# Designing a nanobody against a DinB-like protein

Our target is a bacterial DinB-like domain-containing protein: MLEPAVVTPAGLTIARPEPGEYAPYYEGYISLITGCDILATLDGQRRQMMLLLSGRDESDGDIRYAPDKWSAKEVLGHVCDAERIFAYRALRISRGDRTPIEGFEQDDYVKNGPFARAPLAEIIEDYIAVRRATLTLLRNLDEEAWARRGVANKNEITVRALAYIIAGHELHHRRILEGKYFSRR

We start from this nanobody, numbered sequentially along its chain: EVQLVESGGGLVQPGGSLTLSCAASGFTVSSYFMAWYRQAPGKKRELVAYISIRGYTDYMDSVKGRFTISRDNAKNSVYLQMNSLRAEDTAVYYCAKLNISLSRPSSDKRNYWGQGTLVTVSS

Co-folded model of the target and the binder:
Amino acid sequence: MLEPAVVTPAGLTIARPEPGEYAPYYEGYISLITGCDILATLDGQRRQMMLLLSGRDESDGDIRYAPDKWSAKEVLGHVCDAERIFAYRALRISRGDRTPIEGFEQDDYVKNGPFARAPLAEIIEDYIAVRRATLTLLRNLDEEAWARRGVANKNEITVRALAYIIAGHELHHRRILEGKYFSRR
Amino acid sequence: EVQLVESGGGLVQPGGSLTLSCAASGFTVSSYFMAWYRQAPGKKRELVAYISIRGYTDYMDSVKGRFTISRDNAKNSVYLQMNSLRAEDTAVYYCAKLNISLSRPSSDKRNYWGQGTLVTVSS
């Protein structure tokens, strides 16, 4: 099936990543993204997240759907942390840097992060800022940069795969927030 | 007491422009996310635009490039500049104070809405 062309500010078409451009476990995130324009998808997710969060107050941010699960604020903080990490990988790889980049321990980042004590609004402001920075990083990349390969967490990965992973990872967590944290109103 | 008073709605031809105003009292607009919503007859109220506490803005896709949300902290007011209006923009427009604030958690958990101002785009 021919996907509609994705047009960037530079006029480039950005194809979906092929198998082999990412470790197989990222398929769960990438497959959630069915749109044909990854930059438009990333931009529109800000509104989708704001729609979810606009009806929530600070006490909703403290919800945990089970005793051993992150709070809603910690989930959102994790989304911000993960995007920074994925965007950092995209930055280095887009510049031709093939130095292997290490993974990170997300549970340690949440545990040592400020999310549980921060106001929900501050975490939302961080989310908005992070996504805007990701968009400015990606929108002017040329075709060669989008297709570049690097090594992260011991696996080869492309810049375009990272863009899809950012979008899919957020959608994954946004669905959990909506279905398990905020389902009661 | 929190109050939001919208004004500036009216009848306008397609392609025209309107500026909606929202005068706020009982709170400081710069301390909250502020938004414009709209509701067409028989439709759900939908988010049109918001401005964050730090001044970031975002818009629904159908109005992006045509509408601009702004605020004037000195006047404690929020605005929606609407250009290149279309028939599909016909709705009651509501200013909203969202319960999203940098202050410590508040006992007041409600989003607040104005009474709305009608915008009609028709030949």
């Amino acid at each position: 099936m021919l996907e509609p062309a994705v047009v960037t500010p530079a006029g480039l078409t950005i194809a979906r990543p092929e198998p082999g451009e990412y470790a197989p476990y990222y398929e769960g995130y990438i497959s959630l993204i069915t749109g044909c324009d990854i930059l438009a998808t990333l931009d529109g997710q800000r509104r989708q997240m704001m729609l979810l969060l606009s009806g929530r107050d600070e006490s909703d941010g403290d919800i945990r759907y089970a005793p051993d699960k992150w709070s809603a604020k910690e989930v959102l903080g994790h989304v911000c942390d993960a995007e920074r990490i994925f965007a950092y990988r995209a930055l280095r790889i887009s510049r031709g840097d093939r130095t292997p980049i290490e993974g990170f321990e997300q549970d340690d980042y949440v545990k040592n992060g400020p999310f549980a004590r921060a106001p929900l609004a501050e975490i939302i402001e961080d989310y908005i800022a992070v996504r805007r920075a990701t968009l400015t990083l990606l929108r002017n990349l040329d075709e060669e940069a989008w297709a570049r390969r690097g090594v992260a967490n011991k696996n080869e990965i492309t810049v375009r795969a990272l863009a899809y992973i950012i979008a899919g990872h957020e959608l994954h967590h946004r669905r959990i927030l909506e279905g398990k944290y905020f389902s009661r109103r | 007491e929190v109050q939001l008073v919208e004004s500036g709605g009216g009848l306008v031809q397609p392609g025209g422009s309107l500026t909606l105003s929202c005068a706020a009292s009982g709170f400081t607009v710069s301390s909250y996310f502020m938004a414009w919503y709209r509701q067409a007859p028989g439709k759900k109220r939908e988010l049109v635009a918001y401005i964050s506490i730090r001044g970031y803005t975002d818009y629904m896709d159908s109005v992006k490039g045509r509408f601009t949300i702004s605020r004037d902290n000195a006047k404690n007011s929020v605005y929606l500049q609407m250009n290149s209006l279309r028939a599909e923009d016909t709705a009651v427009y509501y200013c909203a104070k969202l319960n999203i604030s940098l202050s410590r958690p508040s006992s007041d958990k409600r989003n607040y809405w104005g009474q709305g101002t009608l915008v009609t785009v028709s030949s």

Every structure and binding outcome here is a model's prediction, not a measurement.

## I53R, Y59W and S101M

We begin with I53R, Y59W and S101M in the nanobody, and predicted binding is weaker. In CDR2, R53 adds salt bridges to target E122 and E125, while W59 keeps the backbone bond to target R47. M101 in CDR3 stays peripheral. Framework K64 loses its salt bridge to target D43, which may offset the gains.

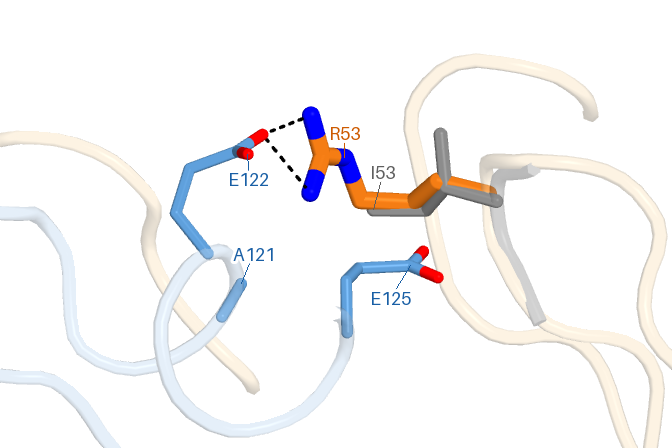
I53R near target A121, E122 and E125, with the old side chain gray, the new one orange and target residues blue. Dashes in these pictures mark polar contacts in a single prediction; the discussion ignores those that don't recur across predictions.

## R54K, Y56S and D58G

Back on the starting sequence, R54K, Y56S and D58G rank far worse. Originally, R54 pairs with target E122, Y56 lies against target I128, A129 and R132, and D58 pairs with target R46 and R47. The model cannot place this variant reliably, perhaps because a ring and an acid disappear together.

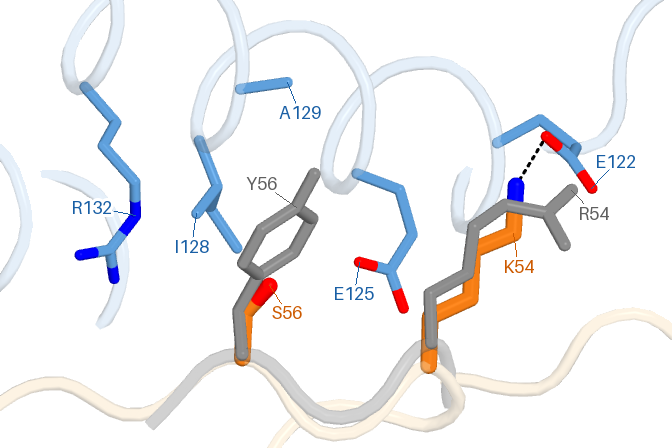
R54K and Y56S near target E122, E125, I128 and R132.

## I53Y, Y56M and N99L

Together, I53Y, Y56M and N99L are predicted to diminish binding. Y53 hydrogen-bonds to target A121 and E122, M56 covers the old tyrosine's patch, and L99 settles against target R56 and D57. However, nanobody F33 and R54 each lose an interaction with target E125, possibly a greater cost.

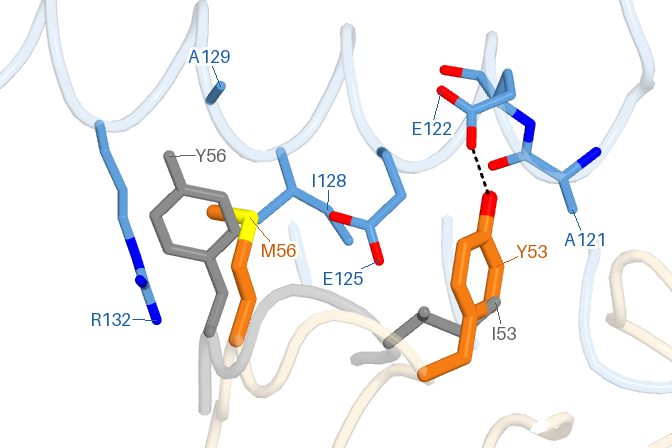
Y56M and I53Y beside target A121, E122, I128 and R132.

## R54D and Y56M

With R54D and Y56M, the nanobody is far less likely to bind, by the model. No dependable structure emerges, but we can suspect repulsion: an acid replaces the arginine beside target E122 and E125.

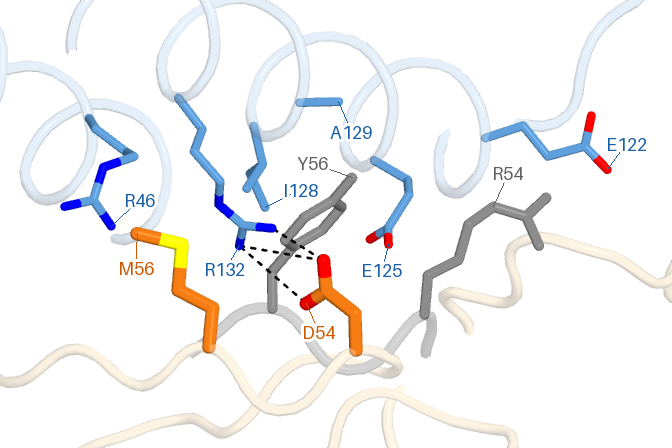
Y56M and R54D with target E122, E125, I128 and R132.

## R54Y and I100F

The pair R54Y and I100F is predicted to boost binding. In CDR3, F100 gives up isoleucine's contact with target M50, keeps target A121 and I124, and reaches target L53, S54 and L120. A larger ring plausibly suits this mostly nonpolar patch. Y54 trades the salt bridge to target E122 for a hydrogen bond. We cannot divide the credit, and both changes enter the parent sequence.

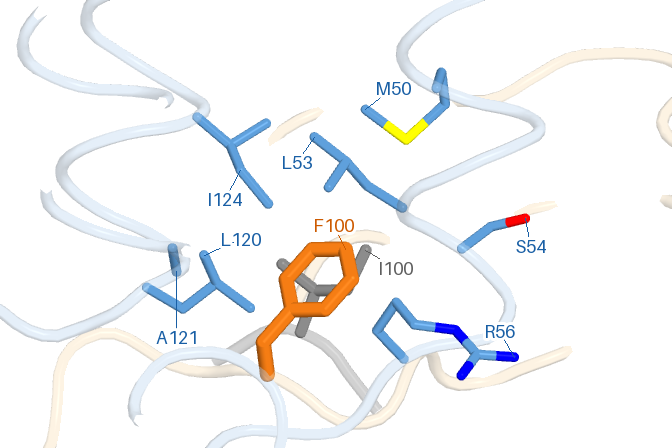
I100F among target M50, L53, S54, L120, A121 and I124.

## Y54N, N99K and L102W

From that parent, Y54N, N99K and L102W rank worse. N54 hydrogen-bonds to target E125 but no longer to E122. K99 adds contact with target R56, and W102 meets target E122 as leucine does. Nanobody Y56 also slips off target A129, so no single cause stands out.

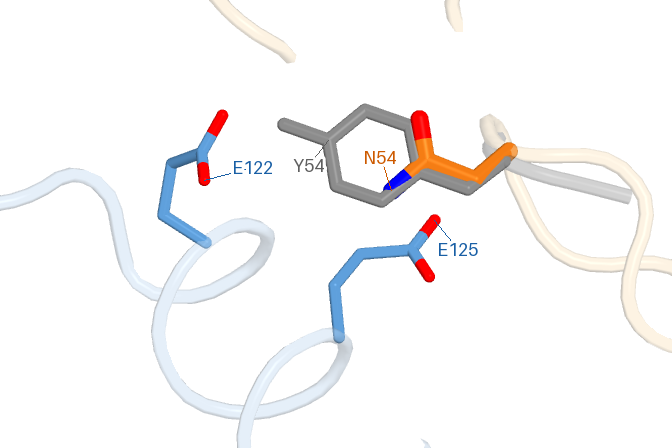
Y54N beside target E122 and E125.

## Y54R, S101V and L102V

Predicted binding is much weaker with Y54R, S101V and L102V. R54 recovers its salt bridge to target E122, and V101 remains marginal. The shorter V102 loses hold of target E122, and nanobody D58 loses its salt bridge to target R46. Those losses seem likelier causes than the arginine itself.

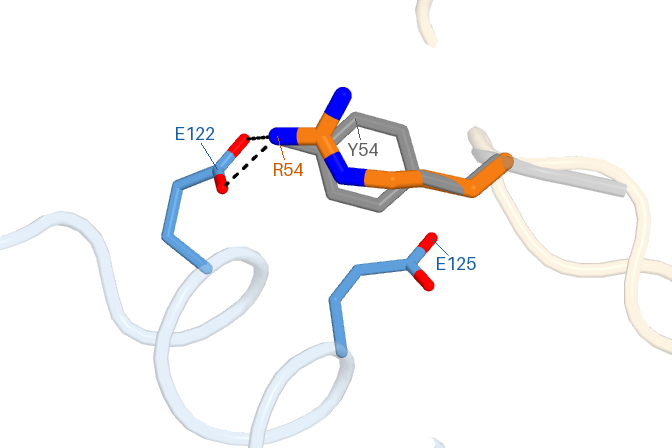
Y54R beside target E122 and E125.

## Y50D, Y56N and S106G

Next, Y50D, Y56N and S106G are expected to reduce affinity sharply. The binding geometry is uncertain, so we reason from the parent sequence. There, both tyrosines cover target I128, Y50 also meets target M50, and S106 has no lasting contact. Small polar replacements probably cover this hydrophobic surface poorly.

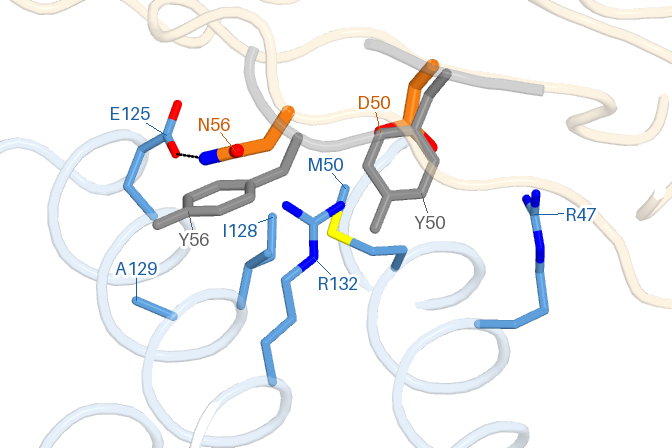
Y56N and Y50D near target M50, I128 and R132.

## S52K and N99R

The variant carrying S52K and N99R ranks far worse, with no trustworthy arrangement on the target. In the parent sequence, S52 hydrogen-bonds to target E125 and N99 touches target D57. Positive charges look attractive beside these acids, but the long side chains may not fit.

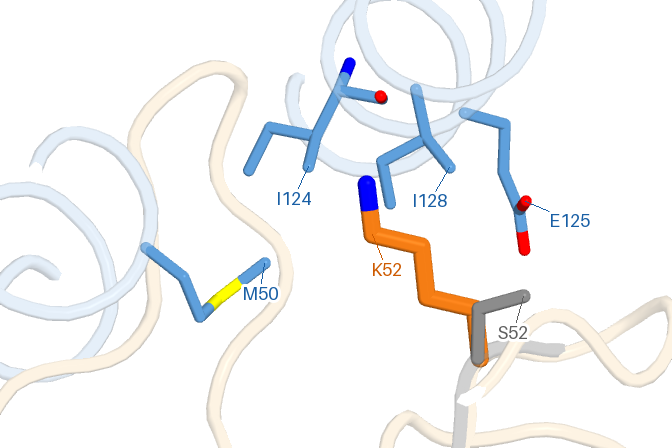
S52K laid onto the parent's pose, near target M50, I124, E125 and I128.

## Y56V and K109Y

Combining Y56V with K109Y is predicted to diminish binding greatly. V56 still touches target I128 and R132 but loses A129, while Y109 makes fuller contact with target D57 and S59. A small, branched side chain may be a poor substitute for the broad ring at 56.

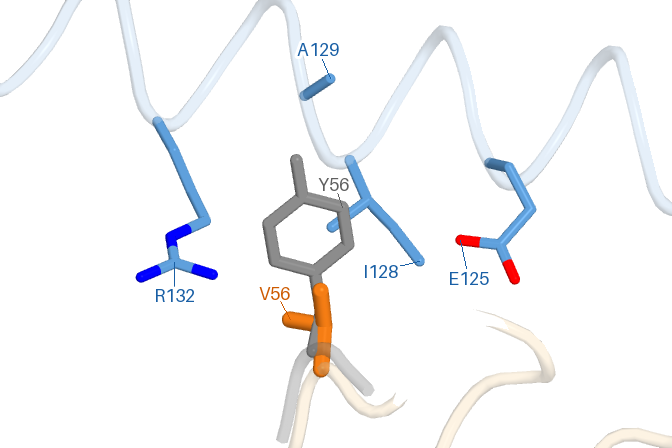
Y56V near target I128, A129 and R132.

## I53V, Y56L and S101T

I53V, Y56L and S101T leave predicted binding far weaker. V53 keeps the backbone bond to target E125, and T101 only grazes the surface. L56 retains target I128 and A129 but leaves R132, although nanobody T57 gains a backbone bond there. Again, the missing ring is a reasonable suspect.

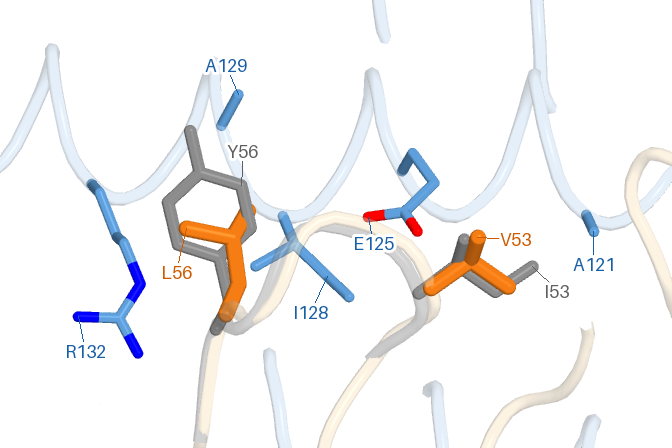
Y56L and I53V near target E125, I128, A129 and R132.

## S101D, L102F and K109N

Within CDR3, S101D, L102F and K109N make binding much less likely, by the model. D101 brushes target E58, putting two acids close together. F102 fails to keep leucine's contact with target E122, and N109 loses lysine's faint contacts. The loop may sit less well as a whole.

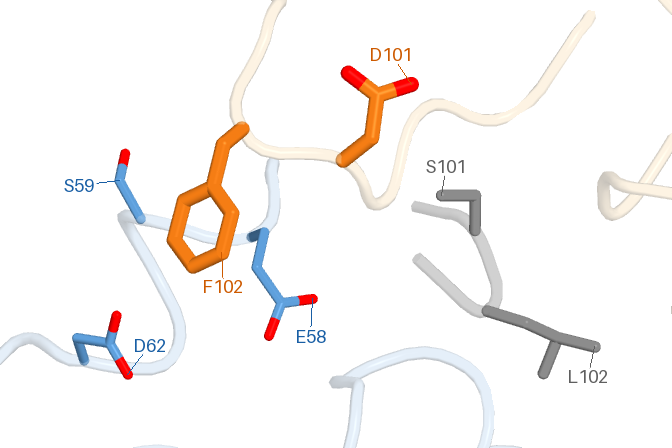
L102F and S101D near target E58, S59 and D62, with the parent laid onto the new pose.

## Y54F and S103A

With Y54F and S103A, predicted binding is essentially unchanged, and we keep the parent sequence. F54 loses the hydrogen bond to target E122 but still rests on E125, suggesting that the hydroxyl is dispensable. Neither residue at 103 steadily engages the target.

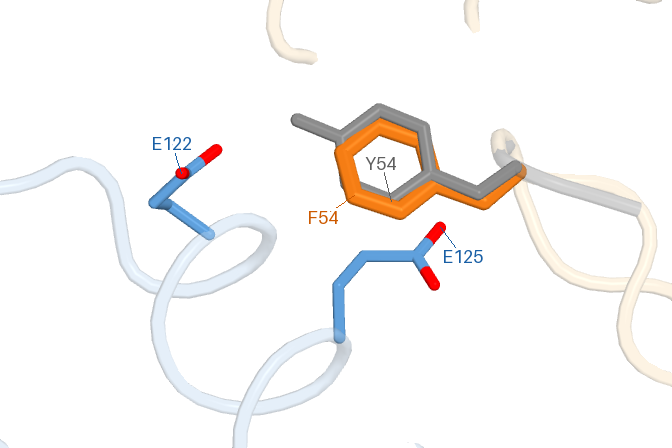
Y54F beside target E122 and E125.

## L98W, L102F and R104K

The changes L98W, L102F and R104K are expected to enhance affinity, and all join the parent sequence. W98 keeps contact with target S54. F102 now spreads across target A121, E122 and E125, where leucine meets only E122. K104 gives up arginine's salt bridges to target E58 and D62 but escapes the like charge of target K73. Notice that F102 has no stable contact alongside D101 and N109, so its value probably depends on its neighbours.

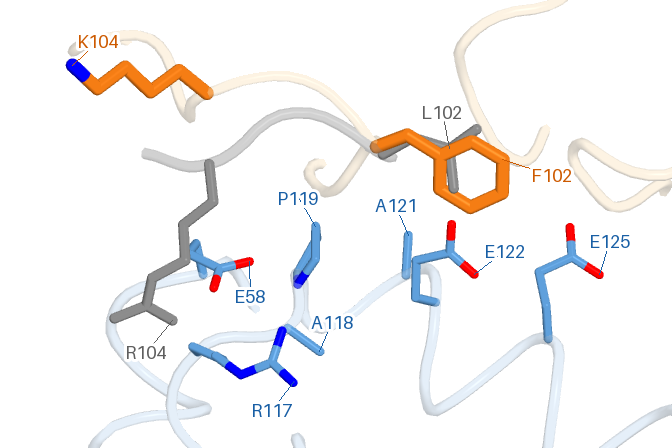
L102F and R104K near target E58, P119, A121, E122 and E125.

## Y54E, Y56F and D58S

On this parent, Y54E, Y56F and D58S rank far worse. E54 brings negative charge against target E122 and E125, and S58 forfeits the salt bridges to target R46 and R47. F56 keeps a ring on target I128 and R132, so charge is the likelier problem.

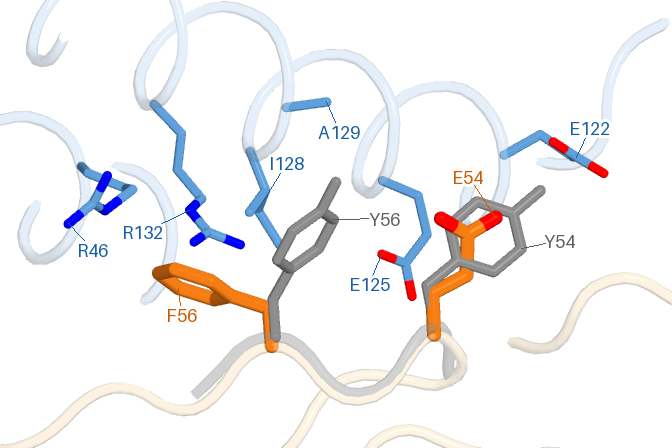
Y56F and Y54E near target R46, E122, E125, I128 and R132.

## Y54R, Y56W and P105D

Predicted binding is stronger with Y54R, Y56W and P105D, and we carry all three forward. R54 restores the salt bridge to target E122. W56 leaves target A129 but lays its larger ring against I128 and R132, while nanobody T57 gains a backbone bond to that arginine. D105, like proline, has no steady contact, though neighbouring K104 now reaches target E58, near K73. No change is isolated here.

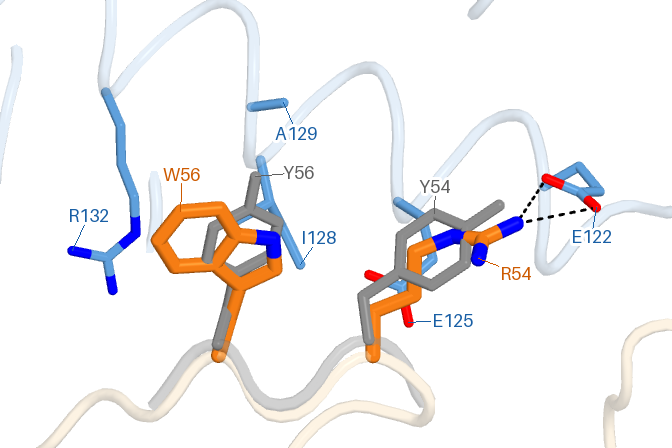
Y56W and Y54R near target E122, E125, I128 and R132.

## The combined changes: Y56W, L98W, I100F, L102F, R104K and P105D

That variant is our best overall, ranking far better than the start, with a confidently modelled interface: EVQLVESGGGLVQPGGSLTLSCAASGFTVSSYFMAWYRQAPGKKRELVAYISIRGWTDYMDSVKGRFTISRDNAKNSVYLQMNSLRAEDTAVYYCAKWNFSFSKDSSDKRNYWGQGTLVTVSS

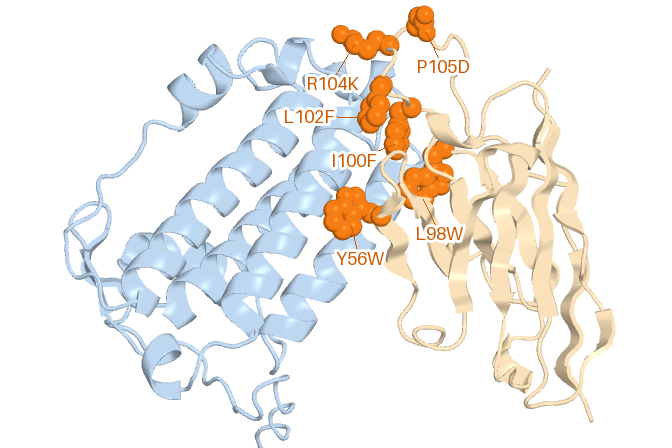
The final complex, with the target pale blue, the nanobody pale orange and side chains that differ from the start as orange spheres.

So what does this target want? The predictions favor aromatic rings along its helices: nanobody F33, Y50 and W56 around target I128, F100 on target A121 and I124, and F102 beside target E122. Because changes come in groups, these individual preferences remain inferences.

Around the rings, they favor matched polar partners. Nanobody D58 and D61 supply acids for target R47, and the small S52 hydrogen-bonds to target E125. Position 54 accommodates arginine, tyrosine or phenylalanine.

They disfavor variants with an acid at nanobody position 54, a nonaromatic residue at 50 or 56, lysine at 52, or no acid at 58. Extra contacts elsewhere do not reliably make up for disturbing these positions.